# Designing a minibinder for a DIP1984 family protein

The target is a DIP1984 family protein from Holdemania.

Target sequence: MENETLDTALNEISLILRRCEKIQPQFAEGSAQHSLLKNRIAALQAADLLLKRERWGEHTEQGKGQPSAASDAVSQRIKNLTREDFMKALAPIQSIIHKCRAAQVKHAETSATFRRLQKQIDAMNLAETLIHKELAADNSWNEADKL

Starting binder: MTDEEARRELLEVIRGLAPSEEEFEAMRREYAELIERLPAEELQDMADVIIENSGSLEEMKEFLRAAVR

Backbone model:
Amino acid sequence: MENETLDTALNEISLILRRCEKIQPQFAEGSAQHSLLKNRIAALQAADLLLKRERWGEHTEQGKGQPSAASDAVSQRIKNLTREDFMKALAPIQSIIHKCRAAQVKHAETSATFRRLQKQIDAMNLAETLIHKELAADNSWNEADKL
Amino acid sequence: MTDEEARRELLEVIRGLAPSEEEFEAMRREYAELIERLPAEELQDMADVIIENSGSLEEMKEFLRAAVR
Repeated sequence: MENETLDTALNEISLILRRCEKIQPQFAEGSAQHSLLKNRIAALQAADLLLKRERWGEHTEQGKGQPSAASDAVSQRIKNLTREDFMKALAPIQSIIHKCRAAQVKHAETSATFRRLQKQIDAMNLAETLIHKELAADNSWNEADKL
Repeated sequence: MTDEEARRELLEVIRGLAPSEEEFEAMRREYAELIERLPAEELQDMADVIIENSGSLEEMKEFLRAAVR
């Protein structure tokens, strides 16, 4: 995985997270919108951690042999997440992809808007791939979840 | 991106979700002052909030109102 691709995805996720966190307090706790944003924030936080591990973690070509204090904190936070947390992260990420694609079809492939939306879609596709990879690696022998 | 380019892009996003030209023009008028005042970065954020959170016109309106507060 190329460092430029990972850096772009990390930036896109950071921007979506910031927007979600800014607007969530405008909705009442218990409202559908507040819950949607809560679930999206949790999903993007999980994706952010997996992307950071991919970018700077010991098991990747980019981060091979070069752990840092930030990398150790990321690894610890991933350990605190459950299989259910990763499974639950898929739907919010897939929802963002769907919405971006629906908006994208209304623009020419050469337009700036199309390219901007493609960048978000690419970041979300990568996040989804890493979540699926985590789920496959984590649970070959685990009887706790129904696959 | 210039402020004018960002205004144009936000209006294109709103138009893409509006069910009719009449509804688009109503929204354009409602947010006209805000769209003219905000810098490009904030206009891009509004467009992205709408795309990320809107599946219908009513959802778009609710998230747009939240974004401008």

All structures and binding outcomes here are computational predictions, and none has been measured.

## Round 1: Ala66Leu

Binder Ala66, in helix 4, rests against target Ile23, Gln26 and Phe27. Would Ala66Leu make the complex more or less stable?

Prediction: Less stable, so the starting design stays. The variant has no reliable modelled placement on the target. Leucine may be too large for the space alanine fills.

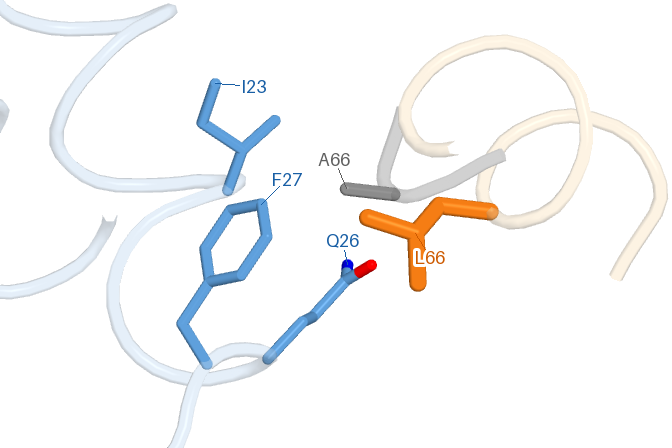
Ala66Leu near target Ile23, Gln26 and Phe27, with the old side chain gray, the new one orange and target residues blue. In every panel, a dashed line is a polar contact in that particular model; the text goes by what most predictions agree on, which may be fewer bonds.

## Round 2: Val49Leu

Binder Val49, in helix 3, lies against target Arg19. For binding, is Val49Leu an improvement or a regression?

Prediction: A large improvement, and it is carried forward. Leucine keeps the Arg19 contact and also reaches target Ile23, probably burying more hydrophobic surface. Binder Asp48 also settles against target Arg116, and binder Arg69 hydrogen-bonds to the backbone of target Gln26.

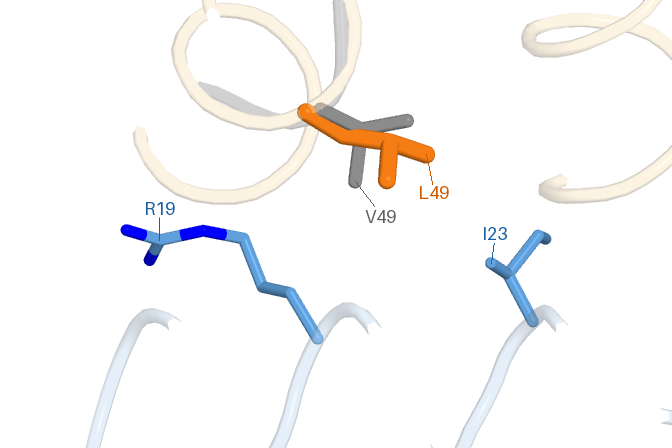
Val49Leu with target Arg19 and Ile23.

## Round 3: Leu17Tyr

Binder Leu17, in helix 1, makes no consistent target contact. Which tag fits Leu17Tyr: better, worse or tie?

Prediction: Better, by a wide margin, so it joins Val49Leu in the best design so far. Tyrosine only grazes target Ala103 and Lys106. Its ring may cover the edge of the interface, but such light contact does not explain the size of the gain.

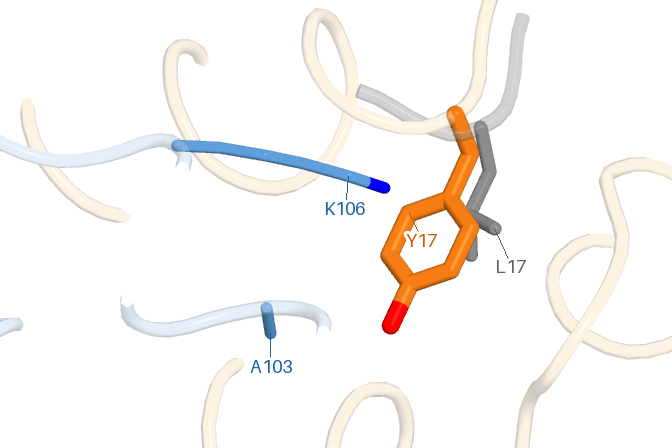
Leu17Tyr with target Ala103 and Lys106.

## Round 4: Glu52Gly

Binder Glu52, in helix 3, touches target Ile16, forms a salt bridge with Arg19 and hydrogen-bonds through its backbone to Arg40. Does Glu52Gly improve binding?

Prediction: No, it is a large regression and is dropped. Of those contacts, only the backbone bond survives. Neighbors suffer too, with binder Leu49 leaving target Arg19 and binder Ile51 leaving target Cys100. Losing the charge pair is a likely cause, and glycine may also loosen the helix.

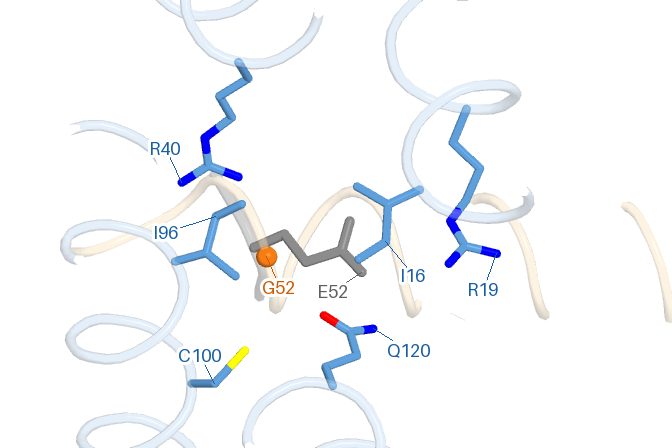
Glu52Gly with target residues including Ile16, Arg19 and Arg40.

## Round 5: Asn53Trp

Binder Asn53, in helix 3, hydrogen-bonds to target Arg40 and, through its backbone, to Lys99. Would the complex be more or less stable with Asn53Trp?

Prediction: Much less stable, so Asn53 stays. The Arg40 bond disappears. Tryptophan leans on target Phe27, Gln33 and Leu37, the very residues that binder Phe63 now loses. It seems to displace an existing anchor while sacrificing a polar contact.

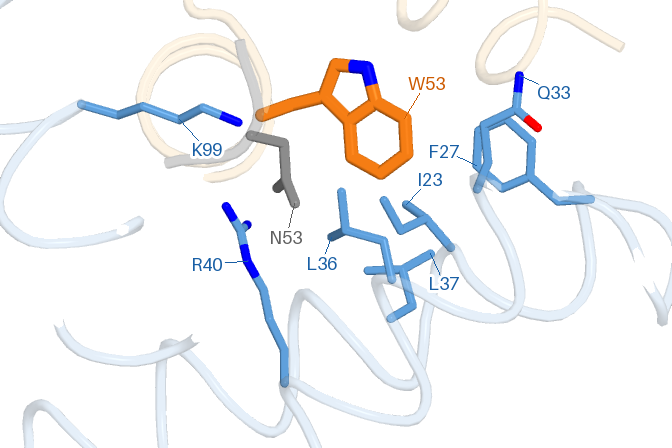
Asn53Trp with target residues including Phe27, Gln33, Leu37, Arg40 and Lys99.

## Round 6: Glu52Phe

Binder Glu52 still sits against target Ile16, paired with Arg19 and bonded to Arg40. Is Glu52Phe a step forward or back for binding?

Prediction: A large step back, and it is discarded. No dependable bound arrangement emerges. Phenylalanine cannot form the salt bridge, and its ring may also crowd the site.

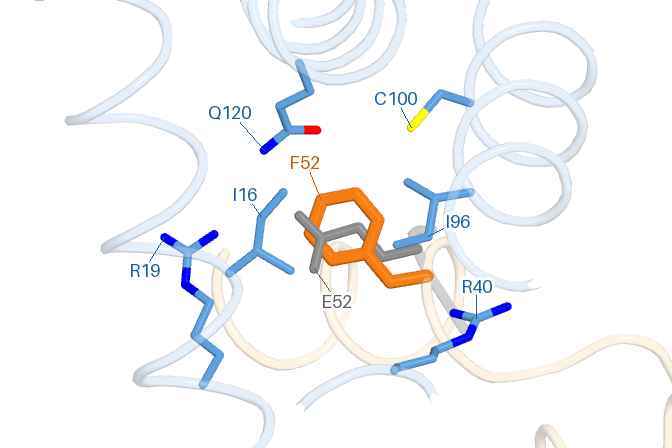
Glu52Phe with target residues including Ile16, Arg19 and Arg40.

## Round 7: Glu30Arg

Binder Glu30, in helix 2, has no lasting contact with the target. Is Glu30Arg better, worse or tied?

Prediction: Tied, so Glu30 remains. Arginine does not engage the target either, which probably explains why reversing the charge matters little. Binder Glu9 loses touch with target Ala112 at no evident cost.

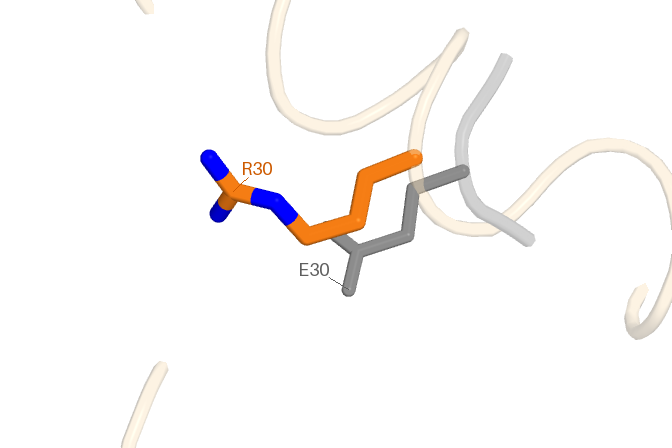
Glu30Arg, with no target residue close enough to draw.

## Round 8: Gln44Tyr

Binder Gln44, in helix 3, lies against target Arg116. Does Gln44Tyr represent an improvement in binding?

Prediction: No, binding is about the same, and Gln44 stays. Tyrosine meets the same arginine. Elsewhere, binder Glu62 gains contact with target Phe27 and Gln33, while binder Glu9 loses its salt bridge to target Arg116. These and other shifts may roughly cancel.

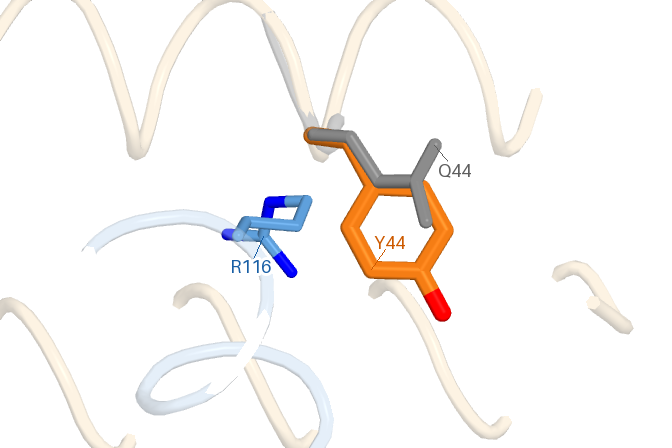
Gln44Tyr with target Arg116.

## Round 9: Ala67Gly

Binder Ala67, in helix 4, just brushes target Ile23. Would Ala67Gly leave the complex more or less stable?

Prediction: About equally stable, and it is not adopted. Glycine brushes Ile23 too, suggesting that alanine's methyl group adds little here.

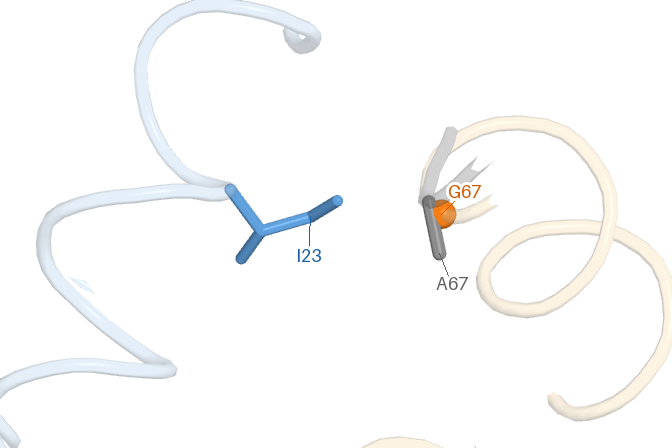
Ala67Gly with target Ile23.

## Round 10: Tyr31Phe

Binder Tyr31, in helix 2, does not regularly touch the target. Is Tyr31Phe an improvement or a regression against the best design so far?

Prediction: Neither; it performs on par, and Tyr31 stays. Phenylalanine also stays clear of the target, so the missing hydroxyl apparently has little role in binding.

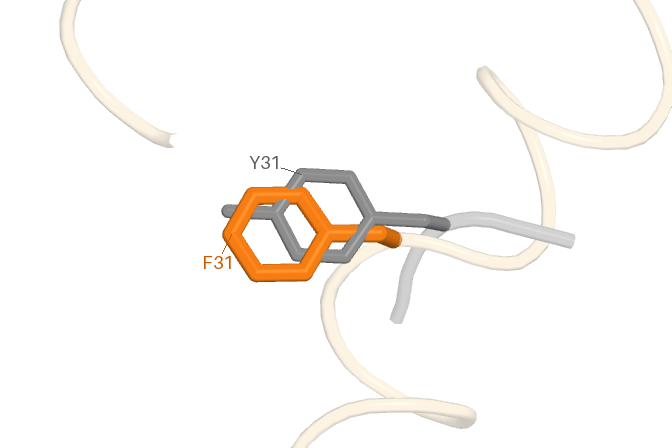
Tyr31Phe, with no target residue near enough to show.

## Round 11: Glu12His

Binder Glu12, in helix 1, makes faint contact with target His107. Should Glu12His be tagged better, worse or tie?

Prediction: Tie, so Glu12 is retained. Histidine rests against His107 and hydrogen-bonds to the backbone of target Lys106. However, binder Glu9 loses contact with target Ala112 and the Thr113 backbone. The new contacts may offset those losses, or all may be too peripheral to matter.

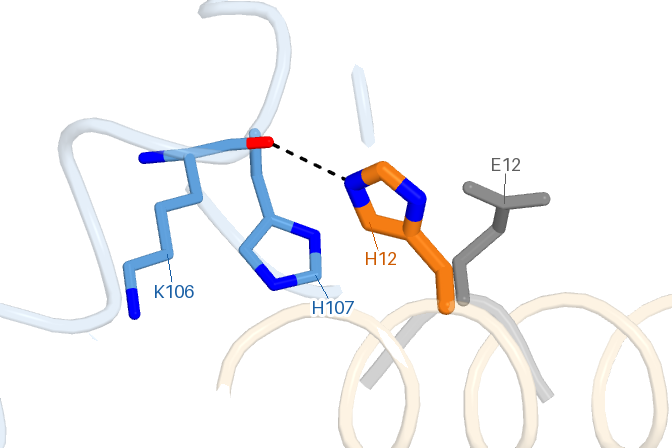
Glu12His with target Lys106 and His107.

## Round 12: Glu52Ser

The side chain of binder Glu52 contacts target Ile16 and pairs with Arg19. Does Glu52Ser make for better binding?

Prediction: No, it is far worse and is set aside. Serine keeps only the backbone bond to target Arg40, and binder Asp48 loses its hydrogen bond to target Gln120. With glycine and phenylalanine also faring badly, the site appears to need glutamate's reach and negative charge.

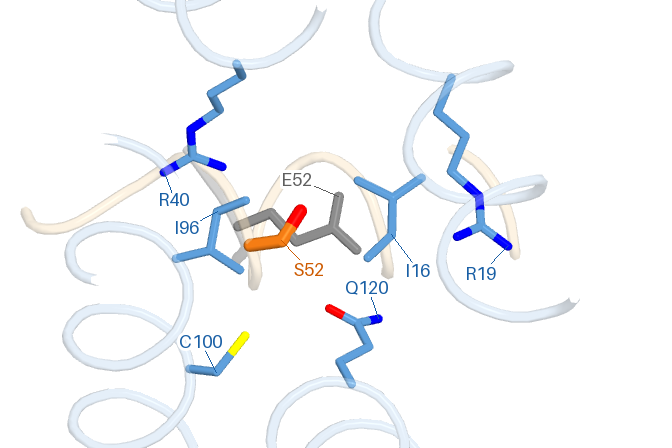
Glu52Ser with target residues including Ile16, Arg19, Arg40 and Gln120.

## Round 13: Asp48Trp

Binder Asp48, in helix 3, lies against target Arg19, forms salt bridges with Arg19 and Arg116, and hydrogen-bonds to Gln120. Would Asp48Trp raise or lower the stability of the complex?

Prediction: Lower it greatly, so Asp48 stays. Tryptophan touches all these residues and target Leu117 as well, but forms neither the salt bridges nor the hydrogen bond. Broad contact seems a poor replacement for a carboxylate between arginines.

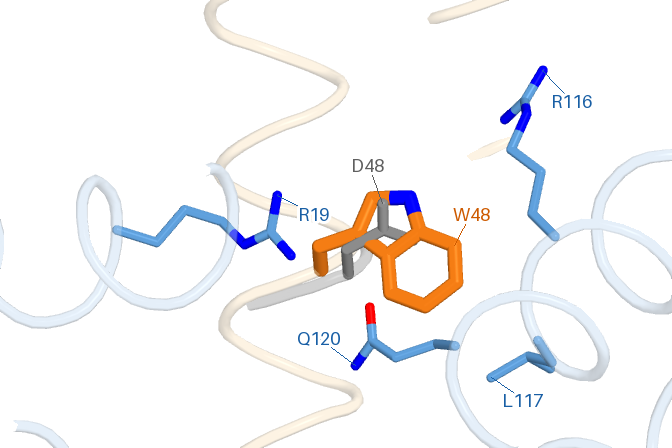
Asp48Trp with target Arg19, Arg116, Leu117 and Gln120.

## Round 14: Asp48Glu

Binder Asp48 links target Arg19, Arg116 and Gln120. Is Asp48Glu, which keeps the charge and adds a methylene group, an improvement or a regression?

Prediction: A large regression, and it is not kept. Glutamate still touches Arg19 and pairs with Arg116, but loses the Arg19 salt bridge and the Gln120 hydrogen bond. Charge alone appears insufficient, since the shorter aspartate probably places its carboxylate where all these partners can share it.

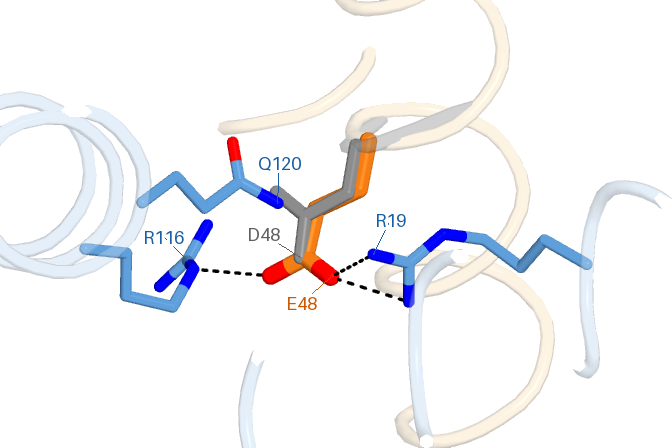
Asp48Glu with target Arg19, Arg116 and Gln120.

## Round 15: Ile51Phe

Binder Ile51, in helix 3, nestles against target Cys100, Ala103 and Leu117. Does Ile51Phe come out better, worse or tied?

Prediction: Worse, so Ile51 remains. Phenylalanine keeps Ala103 and Leu117 but trades Cys100 for target Thr113, and binder Gln44 loses contact with target Arg116. The flat ring probably fits this hydrophobic patch less closely than branched isoleucine.

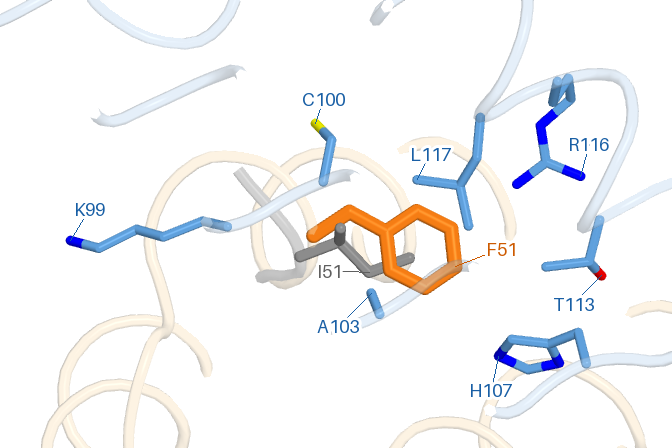
Ile51Phe with target residues including Cys100, Ala103, Thr113 and Leu117.

## Round 16: Leu57Phe

Binder Leu57, in helix 4, has no persistent target contact. Does Leu57Phe improve binding?

Prediction: Yes, and it is carried forward. Phenylalanine makes no persistent contact either, and binder Glu9 loses its bond to the backbone of target Thr113. The contacts do not explain the gain, though tighter packing within the binder is one possibility.

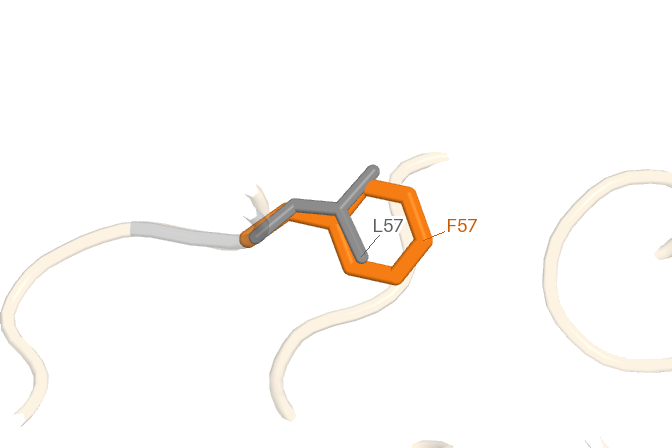
Leu57Phe, with no target residue close enough to draw.

## What this target wants from a binder

The best design overall is Leu17Tyr/Val49Leu/Leu57Phe, predicted to bind far better than the starting design, with a confidently modelled interface.

Final binder: MTDEEARRELLEVIRGYAPSEEEFEAMRREYAELIERLPAEELQDMADLIIENSGSFEEMKEFLRAAVR

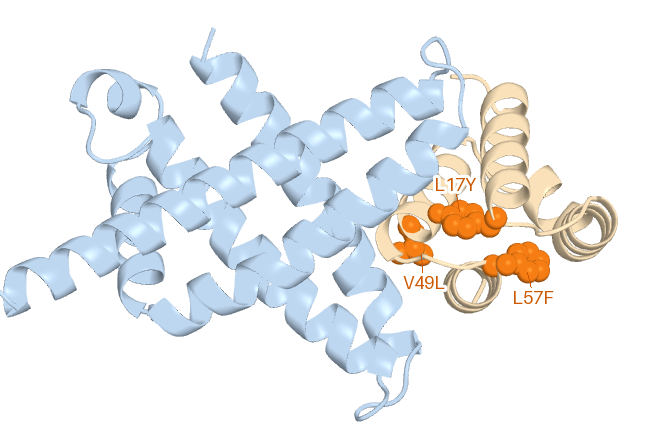
The final complex, with the target pale blue, the binder pale orange and the side chains that differ from the start as orange spheres.

The predictions favor an acidic helix 3 facing the target's arginines. Binder Asp45, Asp48 and Glu52 all pair with target Arg19, and Asp48 also reaches Arg116 and Gln120. Length appears to matter along with charge, with aspartate preferred at 48 and glutamate at 52. Binder Asn53 adds a hydrogen bond to target Arg40.

Around these polar contacts, the predictions favor hydrophobic side chains of fitting size: Leu49 reaching target Ile23, Ile51 against target Cys100, Ala103 and Leu117, and a small Ala66 beside target Ile23, Gln26 and Phe27. Binder Phe63, never itself substituted, covers target Phe27, Gln33 and Leu37. Tyr17 and Phe57 are also favored, although neither has a firm target contact in the final model. The substitutions tried at binder positions 12, 30, 31, 44 and 67 make little predicted difference.

The predictions argue against removing or repositioning the carboxylates at binder positions 48 and 52, putting aromatic bulk at 48, 51, 52 or 53, and enlarging Ala66 to leucine.